The target is an ASCH domain-containing protein from Actinomadura.

Target sequence: MGETLSRSPYIPALTIWQPWAGVIADGYKPVENRYWMTNHTGLLAIHAAANSGTRDDQEHAIALAARLAGLPRSIVQRSMEVRGAVVAVARLTGVCSKSLRMPYGRPLECDCGPWACSGQRHFRLANVRALPEPVPCKGAQKLWQLPDDVHEAILPTAREVLRG

Starting binder: GYSLEEIMFDFAIAFFELVDDAQDYSREEIREKLRELLENAVKKGAKLSEEEIEEFVDELLHAIAIGQGGDIIEEALDKVLEKMRKNNQ

Predicted complex (target, then binder):
Amino acid sequence: MGETLSRSPYIPALTIWQPWAGVIADGYKPVENRYWMTNHTGLLAIHAAANSGTRDDQEHAIALAARLAGLPRSIVQRSMEVRGAVVAVARLTGVCSKSLRMPYGRPLECDCGPWACSGQRHFRLANVRALPEPVPCKGAQKLWQLPDDVHEAILPTAREVLRG
Amino acid sequence: GYSLEEIMFDFAIAFFELVDDAQDYSREEIREKLRELLENAVKKGAKLSEEEIEEFVDELLHAIAIGQGGDIIEEALDKVLEKMRKNNQ
Repeated sequence: MGETLSRSPYIPALTIWQPWAGVIADGYKPVENRYWMTNHTGLLAIHAAANSGTRDDQEHAIALAARLAGLPRSIVQRSMEVRGAVVAVARLTGVCSKSLRMPYGRPLECDCGPWACSGQRHFRLANVRALPEPVPCKGAQKLWQLPDDVHEAILPTAREVLRG
Repeated sequence: GYSLEEIMFDFAIAFFELVDDAQDYSREEIREKLRELLENAVKKGAKLSEEEIEEFVDELLHAIAIGQGGDIIEEALDKVLEKMRKNNQ
């Protein structure tokens, strides 16, 4: 009779500017756009960037996110108040490269929806769960490793994502 | 030398790489990097005036700062590329 040890899951993080991190965390934006590629599938921590644009940049971004999500602007504004923190855990199900800008070919159409940007790869997200409390930490580029204390703090939410 | 198609493609790639990395930079740093990208395209053979460069820096910076909803970043990029094409005819 053997015992199975519980393994700590691998949870890389992705840093995303607001309000986009907020609309992902609330389950409205199922795609993140990047030019780079990853082979990772599985758990992904959604980190809201500390950076912000000017007031005008933010108002334009809020208006666009609200329109795409079908939400009042006030809901988007409230969800984006968190910065410099992990806000959700999701499952990265795959990367669509059909519309990637290439030197010699035409981009292919894809069915990644209105949040997908032409010219970039589409990181498809599923089973998004917002954290009950955001977990502050510094961000980094691409997929990055969370500090151990942050990783431990998000494990309960990560287990919810894995359950479906 | 570089063909215009090569210049346009290299610019687009560098621009998207900057978009991916923008969170590590202040707004002024992004502005300077955008200016450098446009000036490098001119060094390679693209024809853009200094006035056009500054206008595009502002437009691209705004698009980056708005982020990744819909096609706003691609639309801003396409305006720059179309201007390069028109100016080189």

Every structure and outcome here is a computed prediction, with no laboratory measurement behind it.

In round 1, introducing E74K is predicted to lower binding sharply. In the starting design, E74 on the binder's fourth helix forms a salt bridge with the target's R101 and rests against S118. Lysine reverses the charge, and the variant finds no reliable binding position. Losing the salt bridge is a likely cause, perhaps compounded by repulsion from the arginine.

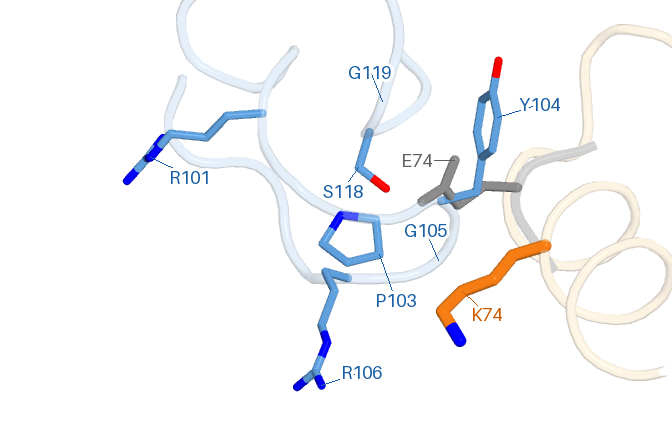
E74K near the target's R101, S118 and G119, with the old side chain in gray, the new one in orange and target residues in blue. Each close-up shows one of several predicted models, with close polar atoms joined by dashes; the text follows the consensus of the predictions, so the two can differ.

In round 2, the predicted effect of L77V on binding is detrimental. L77, a turn further along the fourth helix, lies against the target's R101. Valine is shorter and less comfortable in a helix, so it may fit poorly there, but the modelled complex is too uncertain to tell.

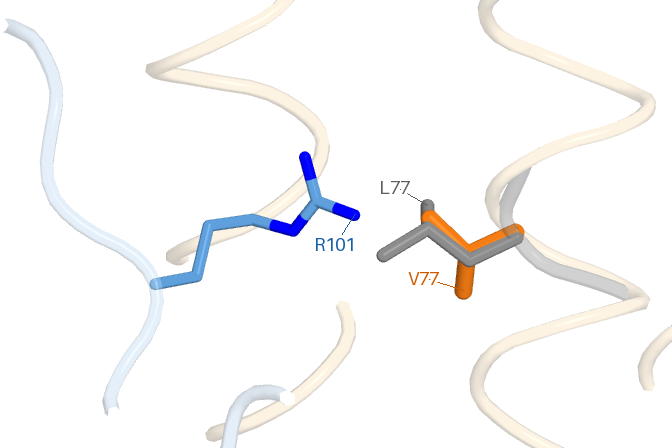
L77V beside the target's R101, with the variant overlaid on the earlier design's pose.

In round 3, the Q23Y variant is predicted to bind better than the running best, which is still the starting design. Q23, on the binder's first helix, touches the target's T15 and W17, and its backbone hydrogen-bonds to N51. Tyrosine loses that bond but keeps T15 and W17 and adds I16 and R34. The ring probably fills this partly nonpolar site more fully, although contacts also shift elsewhere. Q23Y is carried forward.

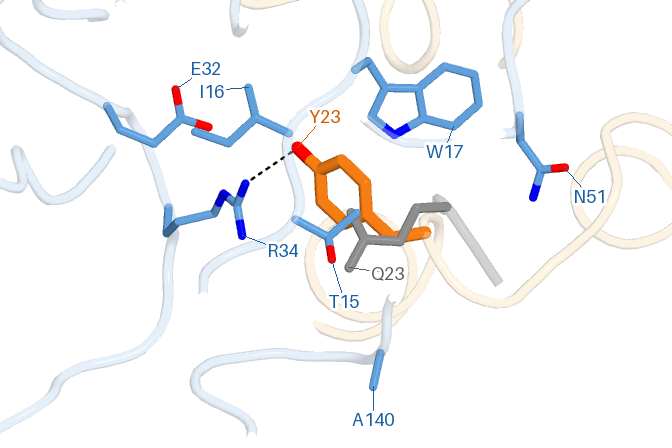
Q23Y among the target's T15, I16, W17, R34 and N51.

In round 4, introducing Q68F is expected to weaken binding. Q68, in the loop after the binder's third helix, touches the target's W20 and hydrogen-bonds to K29, E32 and N33. Phenylalanine still meets W20 and K29 and reaches the target's L64, L68, W115 and C117, but it cannot make those hydrogen bonds. The added nonpolar contact apparently does not repay the lost polar network, so Q68 stays.

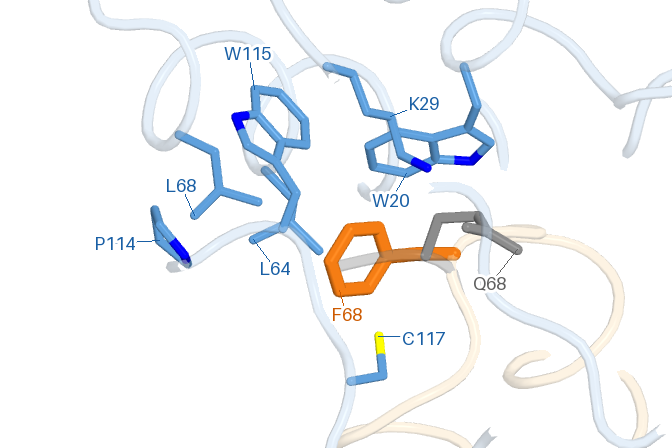
Q68F with the target's W20, K29, L64, L68, W115 and C117.

In round 5, the computed effect of F9W on binding is favorable. In the running best, F9 on the first helix sits against the target's P103 and Y104. Tryptophan keeps P103 and trades Y104 for R101 and M102. Aromatic rings suit proline, methionine and arginine, though this exchange alone does not establish why the design improves. F9W joins Q23Y in the running best.

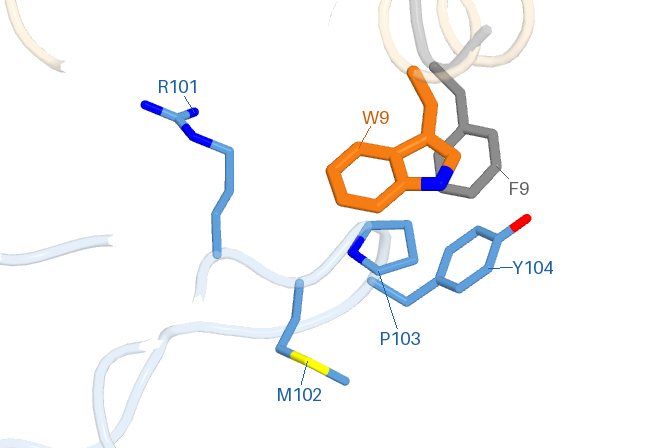
F9W next to the target's R101, M102, P103 and Y104.

In round 6, the L77Y variant is predicted to perform worse than the running best. Tyrosine touches the target's R101 just as leucine does, but the binder's W9 and F16 both lose contact with that arginine. The bulkier ring may crowd out its neighbors. Together with the valine result, this suggests that the position needs a close match in size and shape.

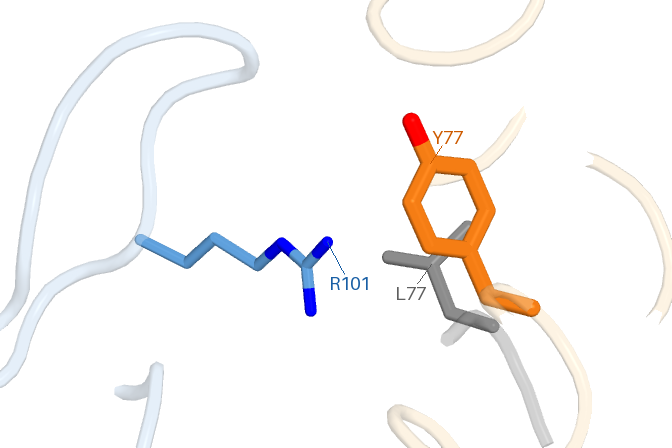
L77Y beside the target's R101.

In round 7, introducing G67Q is predicted to reduce binding greatly. G67, at the end of the binder's third helix, has no consistent contact with the target, whereas glutamine reaches the target's W17. The contacts do not explain the decline. Glycine often adopts backbone angles at helix ends that other residues resist, which may matter here.

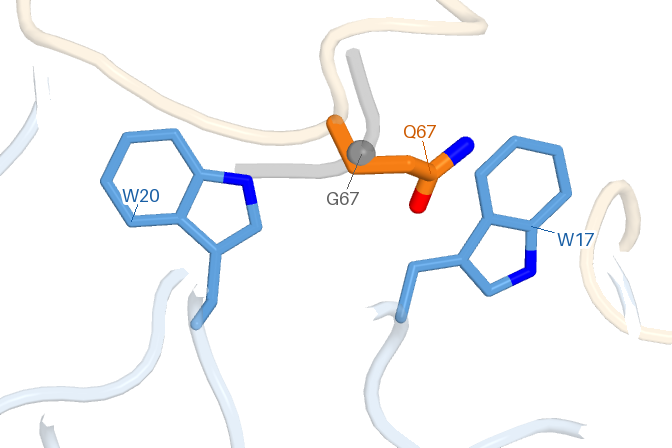
G67Q near the target's W17 and W20.

In round 8, the modelled effect of L77A on binding is strongly detrimental. Alanine no longer keeps leucine's contact with the target's R101, and the binder's W9 loses that contact too. With valine, tyrosine and alanine all falling short, leucine seems to offer enough reach to support the arginine without crowding it.

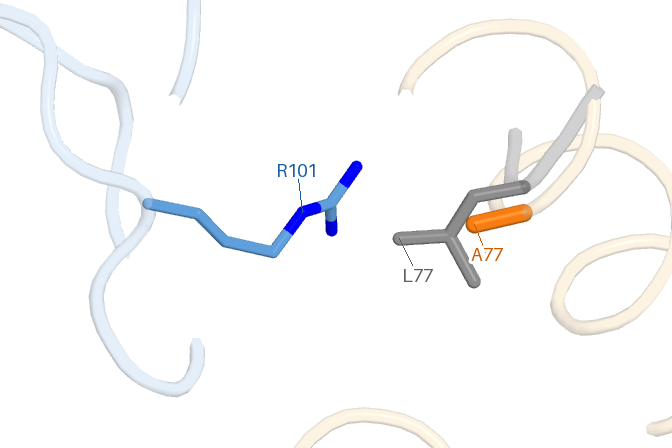
L77A facing the target's R101.

In round 9, the D78P variant is predicted to bind far worse than the running best. Like E74, the binder's D78 forms a salt bridge with the target's R101. With proline, the complex cannot be modelled with confidence. Proline both removes the charge and tends to disrupt a helix, and this round cannot separate the two effects.

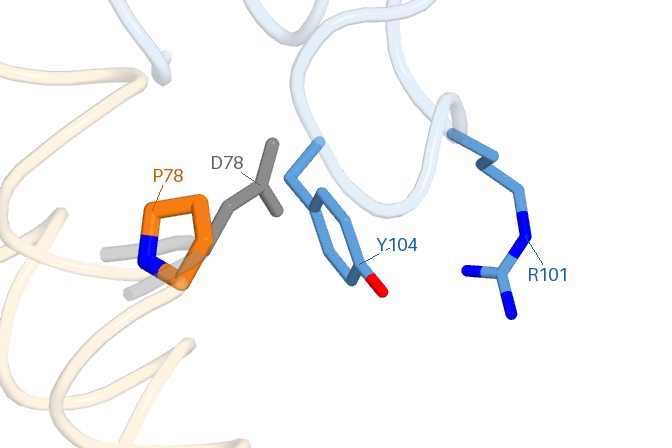
D78P near the target's R101 and Y104.

In round 10, introducing E74L is expected to lower binding substantially. In the running best, E74 pairs with the target's R101, hydrogen-bonds to Y35 and touches G119. Leucine can supply neither the salt bridge nor the hydrogen bond, and no dependable placement emerges. Since a neutral residue also fares badly, repulsion is not needed to explain the lysine result, and the acid itself appears to matter.

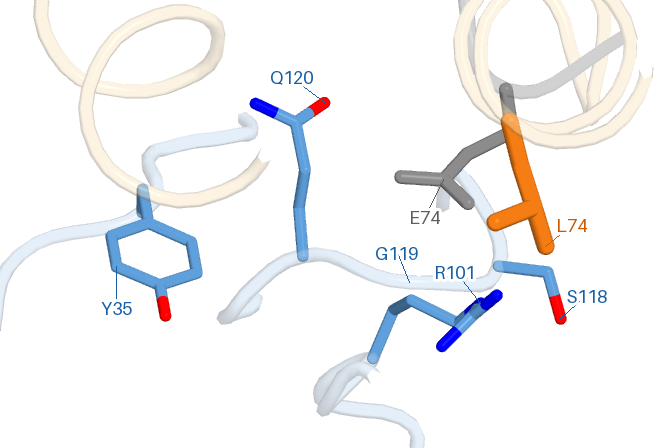
E74L among the target's Y35, R101, S118 and G119.

In round 11, the predicted effect of A65S on binding is roughly neutral. A65, on the binder's third helix, rests against the target's D57, and serine does the same. The added hydroxyl finds no hydrogen-bonding partner on the target, so the two small side chains look interchangeable. The running best keeps alanine.

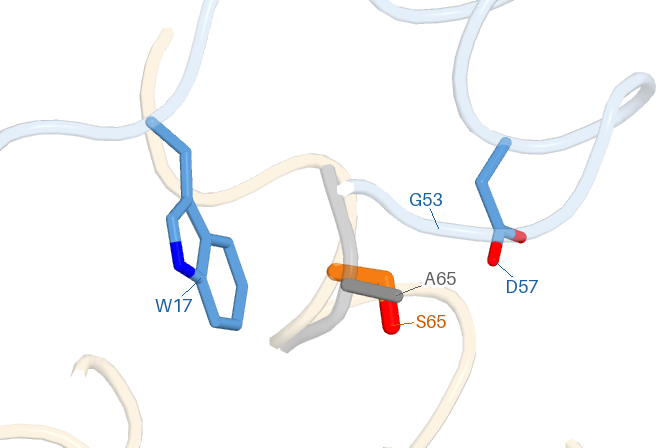
A65S near the target's W17, G53 and D57.

In round 12, the A65Y variant is predicted to bind far better than the running best. Tyrosine keeps the contact with the target's D57 and extends across W17, N51, S52 and G53. It hydrogen-bonds to N51, and its backbone hydrogen-bonds to the target's W20. The binder's A22, R27 and I66 also pick up contacts. The long aromatic side chain probably fills space that alanine and serine leave empty, placing its hydroxyl within reach of a partner. A65Y is carried forward with F9W and Q23Y.

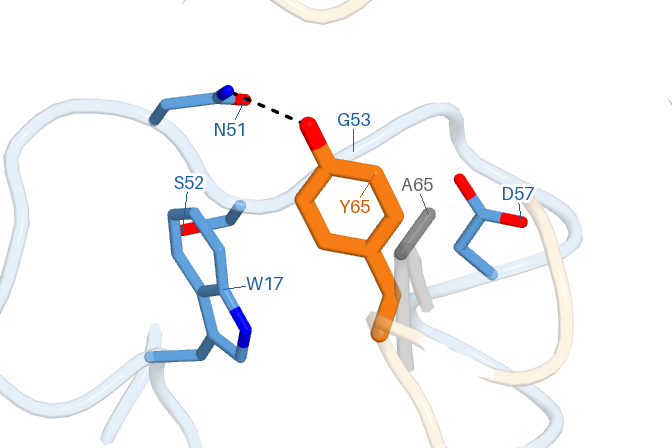
A65Y with the target's W17, N51, S52, G53 and D57.

In round 13, introducing I66F is predicted to weaken binding markedly. I66, on the third helix, fits against D57, H60, A61 and L64 along a target helix. Phenylalanine retains only H60 and A61, and the binder's nearby Q68 loses its hydrogen bonds to the target's K29 and E32. The ring seems to fit poorly and displace the following loop, and new backbone bonds from the binder's G70 do not compensate.

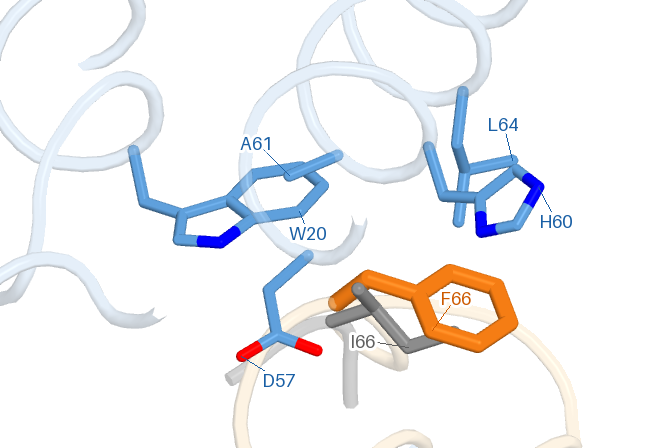
I66F among the target's W20, D57, H60, A61 and L64.

In round 14, the computed effect of Y23P on binding is highly unfavorable. In the running best, Y23 spans the target's T15, I16, W17 and R34 and hydrogen-bonds to R34. Proline keeps only T15 and may also distort the binder's first helix. As in the comparison with glutamine, broad coverage of this site appears to be what tyrosine contributes.

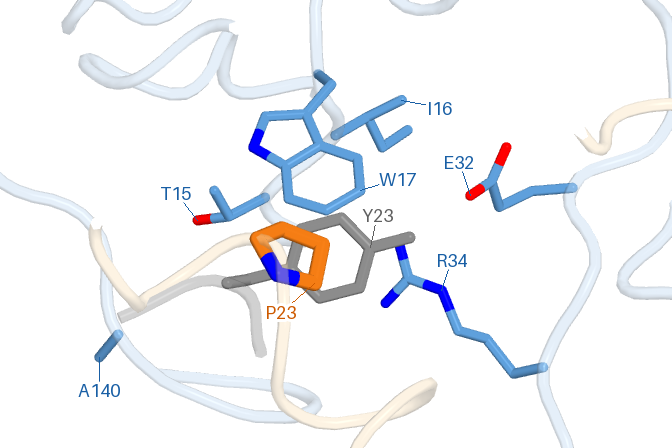
Y23P near the target's T15, I16, W17 and R34.

In round 15, the W9Y variant is predicted to perform on par with the running best. Tyrosine gives up tryptophan's contacts with the target's R101 and M102 and settles against P103 and Y104, much as phenylalanine did. Reaching R101 and M102 therefore seems dispensable in this design, and the contacts leave tryptophan's earlier advantage over phenylalanine unexplained. W9 is retained.

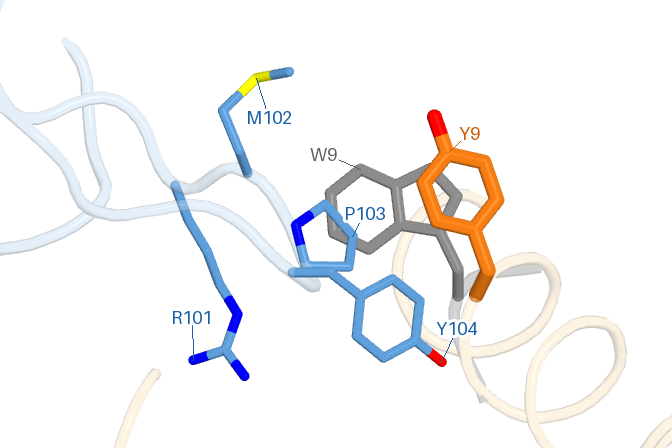
W9Y next to the target's R101, M102, P103 and Y104.

In round 16, introducing E74T is expected to cut binding severely. Threonine hydrogen-bonds to the backbone of the target's S118 but loses glutamate's links to R101, Y35 and G119. A short polar residue is evidently no substitute. Lysine, leucine and threonine all lack the negative charge, which points to the pairing with R101 as the likely common loss.

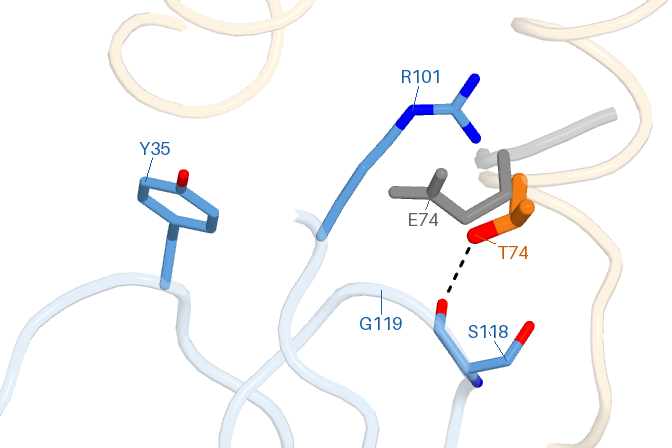
E74T among the target's Y35, R101, S118 and G119.

The best design overall is the one from round 12, carrying F9W, Q23Y and A65Y. It is predicted to bind far better than the starting design, and its interface is modelled with confidence.

Final binder: GYSLEEIMWDFAIAFFELVDDAYDYSREEIREKLRELLENAVKKGAKLSEEEIEEFVDELLHAIYIGQGGDIIEEALDKVLEKMRKNNQ

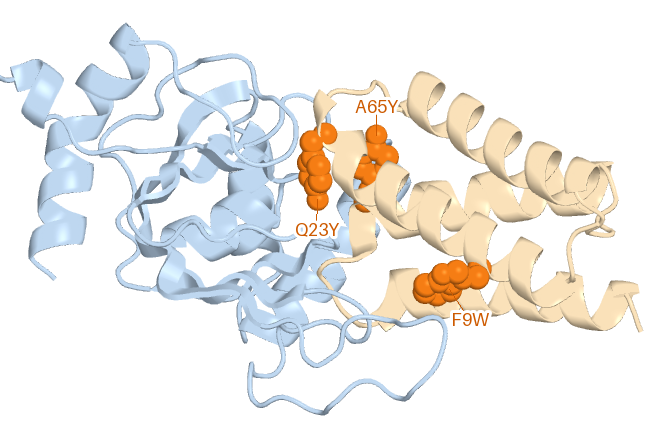
The whole final complex, with the target in pale blue, the binder in pale orange and the side chains that differ from the start as orange spheres.

For this target, the predictions favor large aromatic side chains around its W17. Tyrosine at binder position 23 covers the target's T15 through W17 and R34, while tyrosine at 65 reaches W17 and the N51 loop and brings the largest predicted gain. At binder position 9, tryptophan or tyrosine suits the target's P103.

The target's R101 is best served by the binder's E74 and D78, with L77 alongside, although the case for an acid at 78 rests on a proline variant alone. Further back along the binder, the predictions favor isoleucine at 66 against the target's helix, glycine at 67, and glutamine at 68 to hydrogen-bond with the target's K29, E32 and N33. The binder's D20 also hydrogen-bonds to the backbone of the target's Y35 and W36, and its R27 and H62 engage the target's D57, but these positions are untested.

The predictions argue against removing the acid at binder position 74, shrinking or enlarging L77, placing proline at 23 or 78, and giving G67 a glutamine side chain. They also disfavor phenylalanine at 66 and 68, where a ring appears to cost a close fit or established hydrogen bonds.